# Editing a helical minibinder against Cu-Zn superoxide dismutase

The starting design was a 70-residue minibinder that laid two helices against Cu-Zn superoxide dismutase. All structures and binding effects described here were computed, not measured.

Target sequence: MKCKIIAAIAMLTAASCGYAAEQEVPMNLVSADGKEVSIGKITIQETPYGLLFTPALHSLSEGIHGFHVHEKGNCAPALKDGKPVAALSAGGHFDPKNTGKHLGPWSPDGHLGDLPALFVTHDGKANYPVLAPRLNSLKEIKGRSLMLHAGGDNHHDHPEPLGGGGARMACGIIQ

Starting binder: HKSEEKKEKIFLQMLIIYSLFQQMIFQLKFLKKNAKGGKITPELIKRNFKHIVLLAKFTFKLIEELEELL

Predicted complex (target, then binder):
């Protein structure tokens, strides 16, 4: 580890220097035509309680957005029924145990990549950290992607599949 | 050094506890939005509050552990 963590708990401004293992993931708005627009970054930090995801994002719509680790580290569009779909190359939610279920970050029985949703304030920014208690090491998600969805997440496959997140809105590759 | 490491552990734990409380608040806001939109069912309420209860139990455990660090 090169630097100690300097945490300004009251300010939530992230120090660029890491404690133990830490990684920054640049995030971009994604579209079906492949254009990407930078909206900031998410810092992932290993903690004794799981991985802590600290967003520093902007230019998002206000509200709760589904947030997940996707299987593949590829944010490019791909074709579905002959039509390009934003960030489809990322594959589905990271599910190494092949559970096939969207049950949220606290259930042992669903996708491992299902994270707590991110909150975007009225000014289009996301700055509130979330803890993923079922992920313990950056190695578990290296080479995967982070995805932010247009809709929210009720942490279940009903009434909408995959928590109701819908379209893929922003994506970043976890190097 | 040892005193500096202890301060760093305390600050990290406080940040995590803060994030967990925010997650509970945001999950409740999401449930309220669904209720306003007419998209709420008894099953949705049960699932959301089950997750909130698990999150709250974990949060209180971390608060107890923080007290032991002090």
């Amino acid at each position: 580890m090169k630097c100690k963590i300097i945490a300004a708990i009251a300010m939530l401004t992230a120090a660029s220097c890491g404690y133990a293992a830490e990684q920054e993931v640049p995030m971009n708005l994604v579209s079906a035509d492949g254009k990407e627009v930078s909206i900031g970054k998410i810092t992932i930090q290993e903690t004794p309680y799981g991985l802590l995801f600290t967003p520093a994002l902007h230019s998002l719509s206000e509200g709760i957005h589904g947030f997940h680790v996707h299987e593949k580290g590829n944010c490019a569009p791909a074709l579905k029924d002959g039509k390009p779909v934003a960030a489809l190359s990322a594959g589905g939610h990271f599910d190494p145990k092949n559970t096939g279920k969207h049950l949220g970050p606290w259930s042992p029985d669903g996708h491992l990549g299902d994270l707590p949703a991110l909150f975007v304030t009225h000014d289009g920014k996301a700055n509130y950290p979330v803890l993923a208690p079922r992920l313990n090491s950056l190695k578990e998600i290296k080479g995967r992607s982070l995805m932010l969805h247009a809709g929210g997440d009720n942490h279940h496959d009903h009434p909408e599949p995959l928590g109701g997140g819908g379209a893929r809105m922003a994506c970043g590759i976890i190097q | 050094h040892k005193s500096e490491e202890k301060k760093e552990k305390i600050f990290l734990q406080m940040l995590i506890i803060y994030s967990l409380f925010q997650q509970m608040i945001f999950q409740l806001k999401f449930l309220k939005k669904n209720a306003k939109g007419g998209k709420i069912t008894p099953e949705l309420i049960k699932r959301n509050f089950k997750h909130i209860v698990l999150l709250a139990k974990f949060t209180f455990k971390l608060i107890e552990e923080l007290e032991e660090l002090l």

Helix 1 ran across the target's strands. Its L12, L15 and I16 covered the patch around target T47 and L52, its F26 met target I64, F119 and Y128, and its F30 reached the G152–N154 loop. Helix 2 extended from the target's N154–H158 stretch past W106 to Y49. Each trial edited the incumbent, the best design so far, and was compared with it.

## Trial 1: L12V/Y18L

Predicted affinity was lower with L12V/Y18L. On helix 1, L12 had rested against target T47 and Y18 against target Y128. Valine only grazed T47, leucine found no lasting partner, and the binder shifted. The smaller side chains probably lacked the necessary reach.

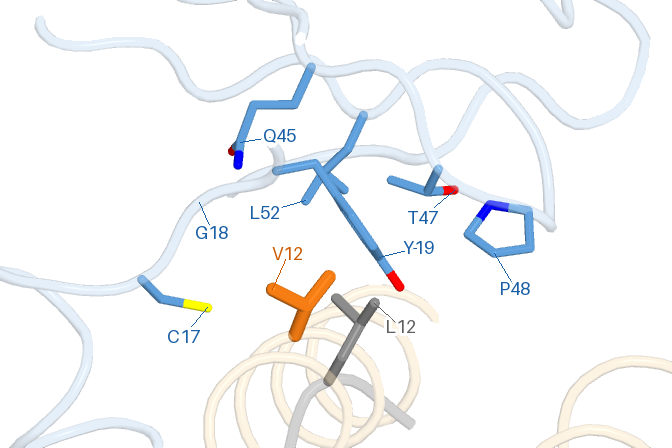
L12V near target T47 and L52, with the old side chain gray, the new one orange and target residues blue. Each close-up shows one of several predicted models, with close polar atoms joined by dashes; the description keeps to bonds found in a majority of the models.

## Trial 2: F26K/H51L

F26K/H51L was far inferior by the score. Binder F26 had packed against target I64, F119 and Y128, and H51 on helix 2 against target H155. The variant could not be placed reliably. A charge on a nonpolar patch is a plausible cause, but the edits were not separated.

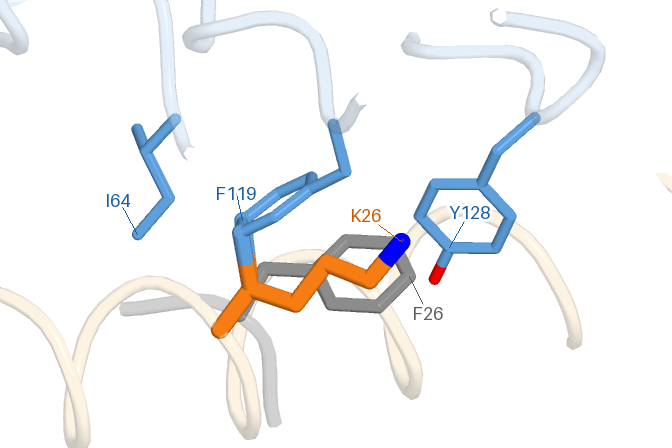
F26K with target I64, F119 and Y128.

## Trial 3: Q23N/L55I

Q23N/L55I left predicted affinity about the same. The shorter N23 on helix 1 lost glutamine's hydrogen bond to the backbone of target L131 and only brushed its neighbors. On helix 2, I55 kept leucine's contact with target W106, and binder L54 joined it, perhaps compensating.

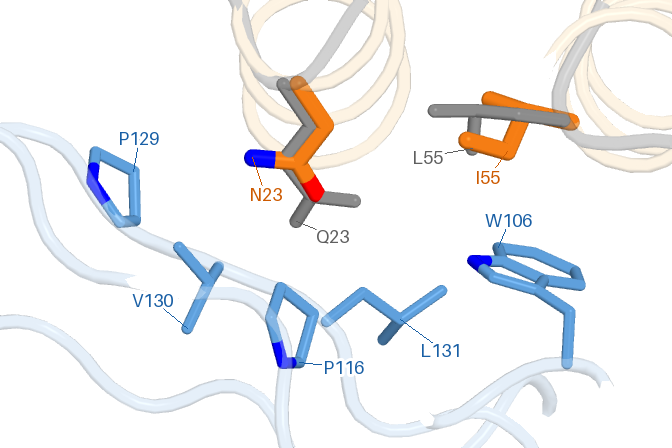
Q23N/L55I with target W106, P116, V130 and L131.

## Trial 4: H1I/Q13M

The predicted effect of H1I/Q13M was neutral. The binder's first residue had no stable target contact in either form. On helix 1, M13 still lay against target Y49 but gave up glutamine's hydrogen bond, which suggests that bond was dispensable. Contacts elsewhere were both gained and lost.

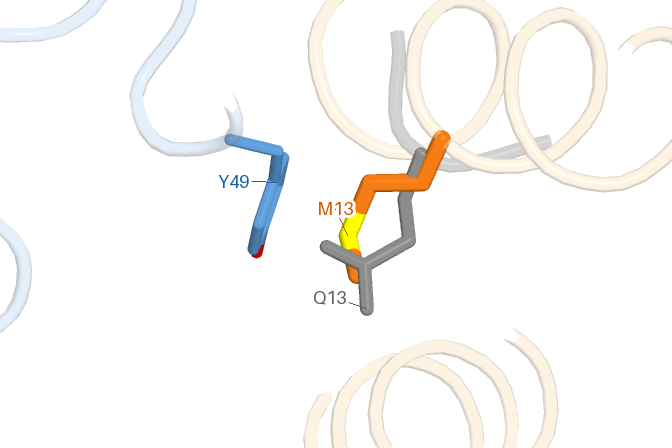
Q13M beside target Y49.

## Trial 5: F30Y/L55V

F30Y/L55V was computed to be favorable and became the incumbent. Y30 kept phenylalanine's contacts with target I64 and G152–N154, and its hydroxyl may suit that polar loop. The smaller V55 stayed on target W106, which binder H51 now also touched, while binder F58 left target L131. Neither edit could be credited alone.

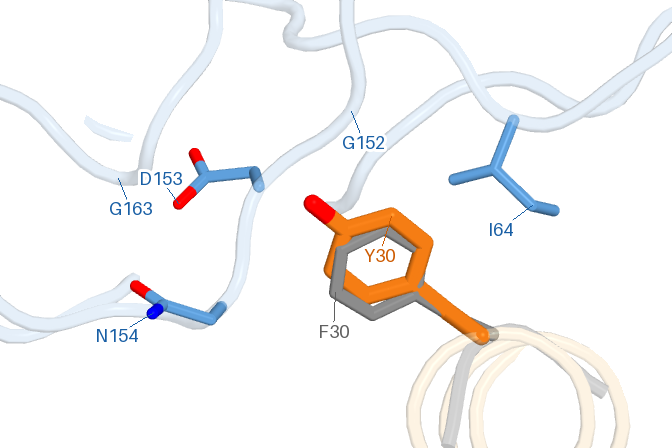
F30Y with target I64, G152, D153 and N154.

## Trial 6: N48L

Predicted affinity was much lower with N48L. On helix 2, N48 had only just reached target N154, and leucine made no persistent contact. The pose shifted, and binder Q13, L15 and I16 lost interactions with target Y49, L52 and T47, respectively. The local contacts do not explain so large an effect, though asparagine may have helped position the helices.

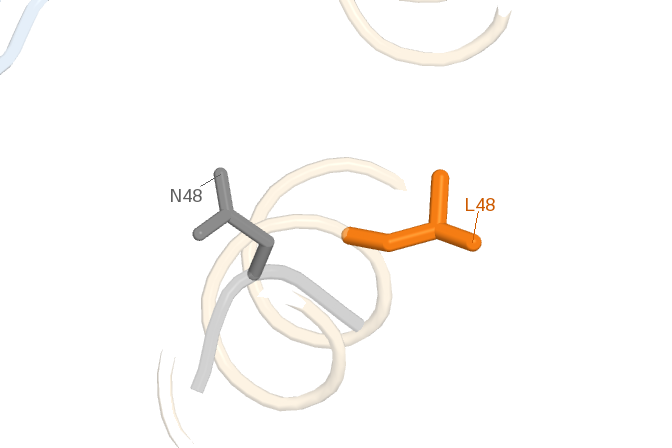
N48L, with the old binder laid onto the new pose and no target residue near enough to draw.

## Trial 7: F26L/L62F

F26L/L62F had a strongly negative predicted effect. It removed the binder's ring from target I64, F119 and Y128 and enlarged the helix 2 residue lying against target Y49. No trustworthy pose emerged. Leucine preserves hydrophobicity at position 26, but may not replace a broad aromatic face.

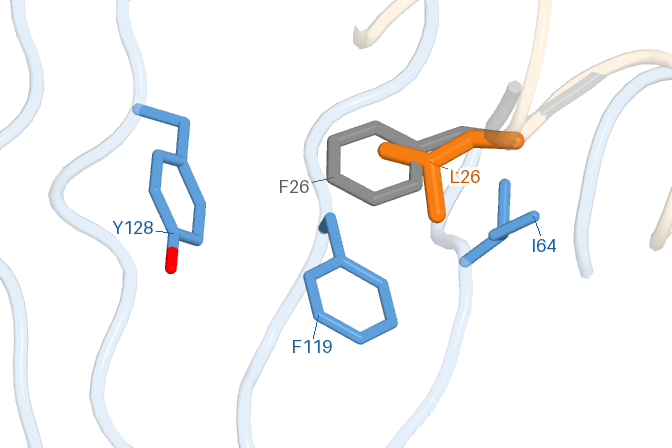
F26L with target I64, F119 and Y128.

## Trial 8: L62F

Alone, L62F was inferior by the score. Phenylalanine failed to keep leucine's contact with target Y49, and binder V55 and F58 came away from target W106. The ring may have disturbed how helix 2 sat. This loss was milder than the previous one, implying that F26L had added to the damage.

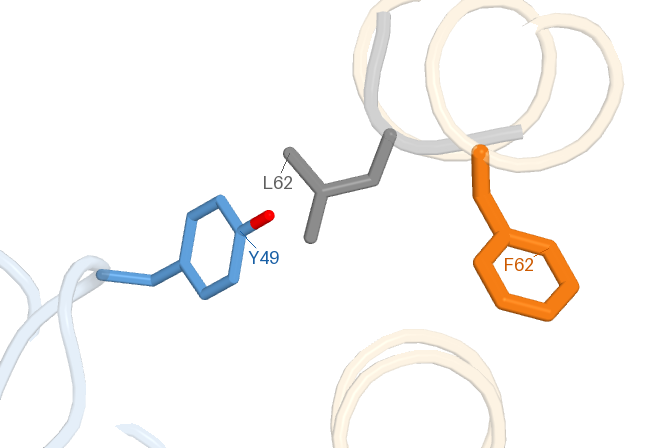
L62F beside target Y49.

## Trial 9: E8D/V55L

E8D/V55L was computed to be unfavorable. Shortening E8 on helix 1 removed a marginal contact with target Y19. The restored L55 still met target W106, and binder F58 regained target L131, but binder L20 and F58 both lost W106. Leucine may have crowded its neighbors, although E8D could also have contributed.

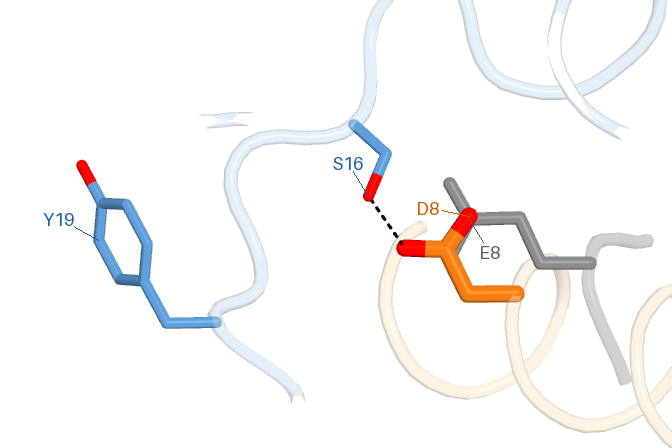
E8D near target S16 and Y19.

## Trial 10: F26K/L44R

Predicted affinity was lower for F26K/L44R. Binder K26 still touched target F119 but no longer I64 or Y128. On helix 2, R44 lost leucine's packing against target N154. Both edits apparently traded nonpolar contact for a charge that found no partner.

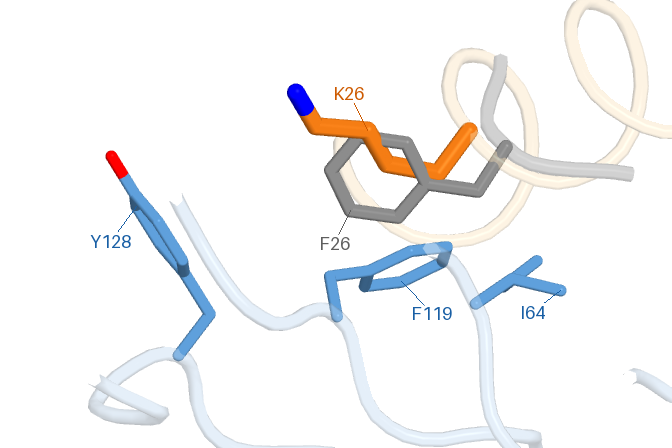
F26K with target I64, F119 and Y128.

## Trial 11: Q23W/Y30Q

By the score, Q23W/Y30Q was far inferior. It put a bulky ring on helix 1 near target P116 and removed the ring covering target I64 and G152–N154. The complex could not be modelled with confidence, so crowding at position 23 and lost packing at position 30 both remained possible explanations.

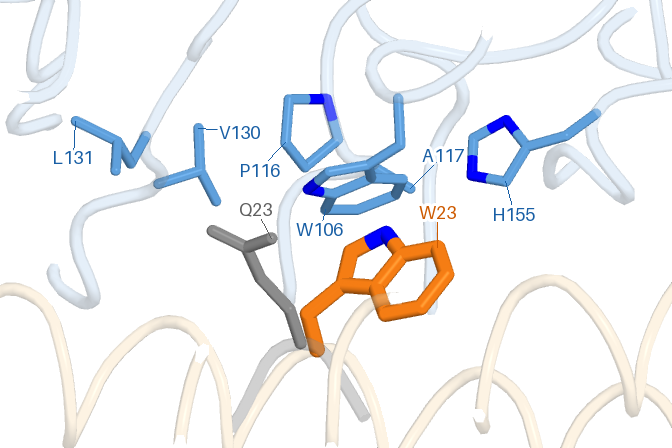
Q23W with target W106, P116, V130 and L131.

## Trial 12: S19L/Q22L

S19L/Q22L was computed to be highly unfavorable. The new helix 1 leucines kept the old partners, target P129 and Y128, respectively. However, binder L15, I16 and Y18 lost their packing on target L52, T47 and Y128. Extra bulk, perhaps chiefly at position 19, may have propped the helix away from the strands.

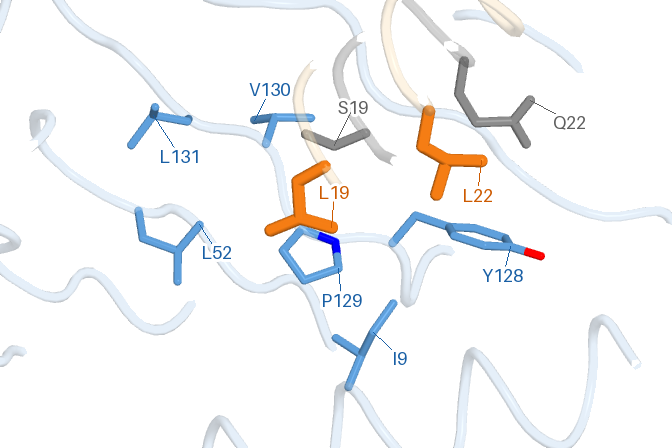
S19L/Q22L with target L52, Y128 and P129.

## Trial 13: R47H

The predicted effect of R47H was positive, and the edit was carried forward. On helix 2, arginine had packed against and hydrogen-bonded to target H156. Histidine packed against both L103 and H156 and hydrogen-bonded to the backbone of target L103 and H155. Its compact polar ring seemed able to bridge these loops. Binder K39, in a loop, also gained a salt bridge to target E160.

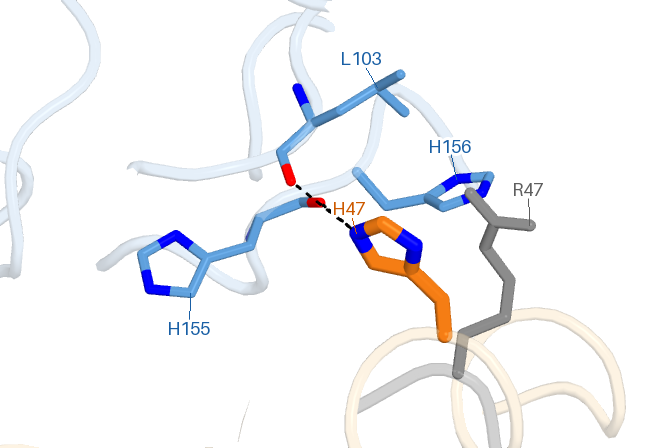
R47H with target L103, H155 and H156.

## Trial 14: F58V

F58V was about level with the incumbent by the score. Valine on helix 2 kept contact with target W106 but not Y49, and binder Q27 lost hydrogen bonds to target D153 and H155. A ring at position 58 appeared unnecessary, but with no gain, F58 stayed.

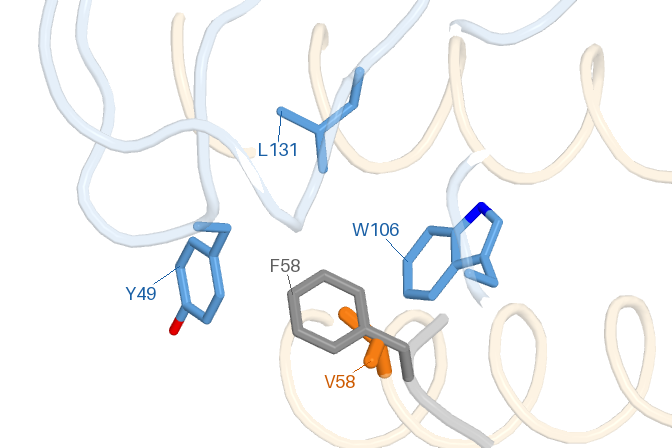
F58V with target Y49, W106 and L131.

## Trial 15: Q23H/H51L

Predicted affinity was higher with Q23H/H51L, which became the incumbent. H23 stayed on target P116 but lost the hydrogen bond that Q23 had by then formed to target W106. Binder H51 had touched target P105, W106 and H155, whereas L51 packed against W106 and S107. Leucine may suit the tryptophan face, though the gain belonged to the pair. Its success here also pointed to F26K as the likelier problem in trial 2.

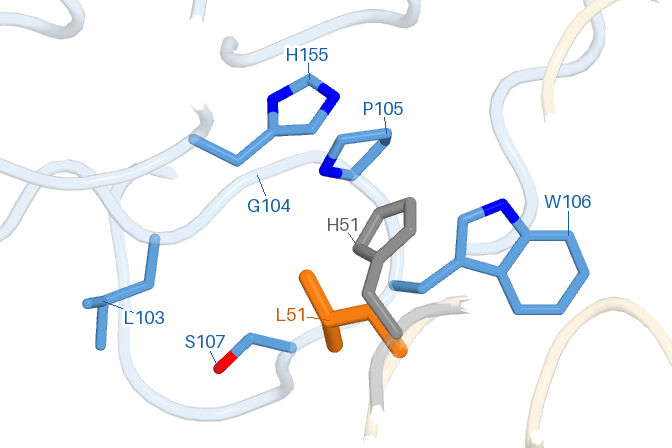
H51L with target P105, W106, S107 and H155.

## Trial 16: L15R/L44A

L15R/L44A was computed to be roughly neutral. On helix 1, R15 exchanged packing on target L52 and P129 for a hydrogen bond to target T54. A44 kept target H156 but left N154, which binder N34, K39 and I40 engaged instead. K39 lost its salt bridge, and these exchanges may have cancelled out.

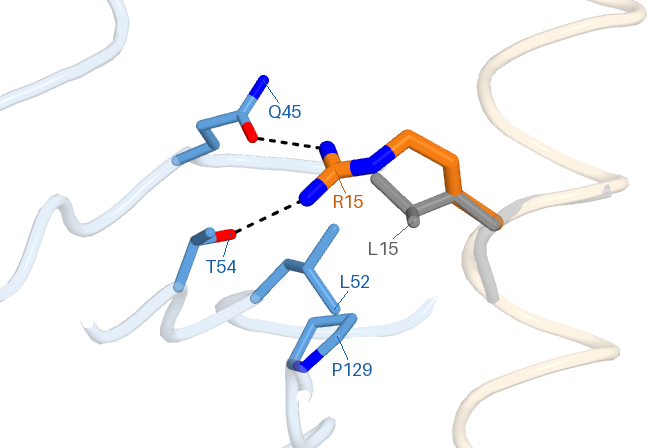
L15R with target Q45, L52, T54 and P129.

## Trial 17: H47R

H47R had a large negative predicted effect. The restored arginine packed against target H156 but lost histidine's contact with L103 and its backbone hydrogen bonds, and the binder adopted a different pose. This single reversal supported the inference that H47 anchored helix 2.

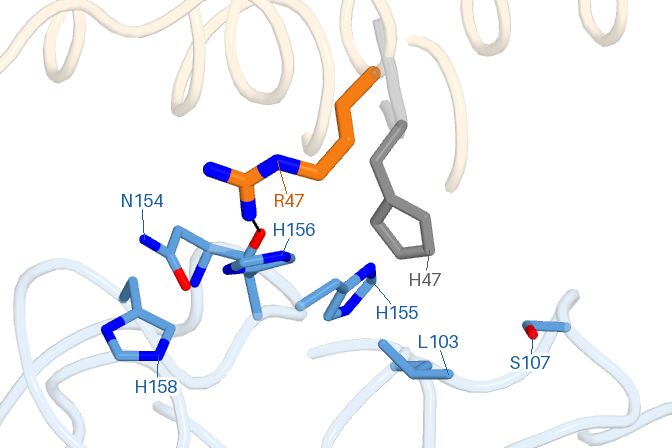
H47R with target L103, H155 and H156.

## Trial 18: L15R

On its own, L15R made little difference to predicted affinity. Arginine hydrogen-bonded to target Q45 and T54 in place of leucine's packing on L52 and P129. Polar and nonpolar contacts seemed interchangeable at this site, and L15 was retained.

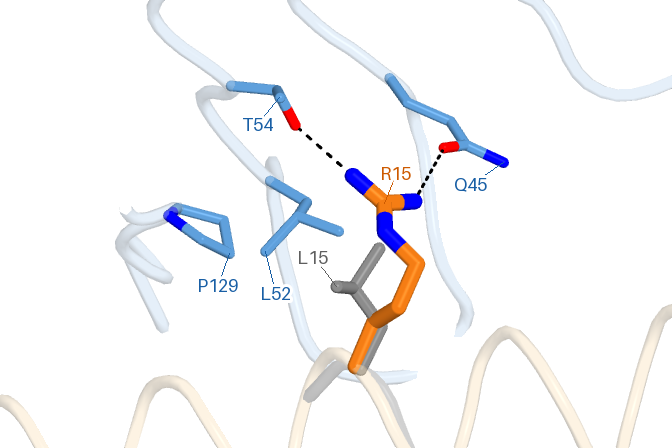
L15R with target Q45, L52, T54 and P129.

## The resulting design

The best design was the incumbent from trial 15, carrying Q23H/F30Y/R47H/H51L/L55V. Its interface was modelled with confidence, and its predicted affinity was much higher than that of the start.

Final binder: HKSEEKKEKIFLQMLIIYSLFQHMIFQLKYLKKNAKGGKITPELIKHNFKLIVLVAKFTFKLIEELEELL

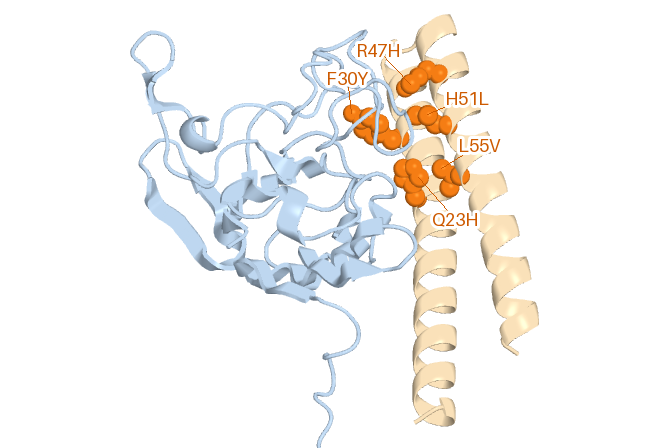
The final complex, with the target pale blue, the binder pale orange and side chains that differ from the start as orange spheres.

## What the target wants

On helix 1, the predictions favor an aromatic ring at position 26 against target I64, F119 and Y128, and another at position 30 against the G152–N154 loop. They also favor keeping L12 and Y18 for reach, a small S19 with Q22 near target P129 and Y128, and a medium-sized polar residue such as histidine at position 23. Those preferences come from paired edits, so each is provisional.

On helix 2, single edits give firmer support to histidine at 47, bridging target loops through their backbone, asparagine at 48 near target N154, and leucine at 62 against target Y49. Modest aliphatic side chains, L51 and V55, appear to suit target W106. Binder positions 13, 15 and 58 tolerated the alternatives tried.

The predictions argue against lysine or leucine at binder position 26, leucines at 19 and 22 together, tryptophan at 23 with glutamine at 30, arginine at 47, leucine at 48 and phenylalanine at 62. Overall, they favor side chains sized to their patch over added bulk or hydrophobicity.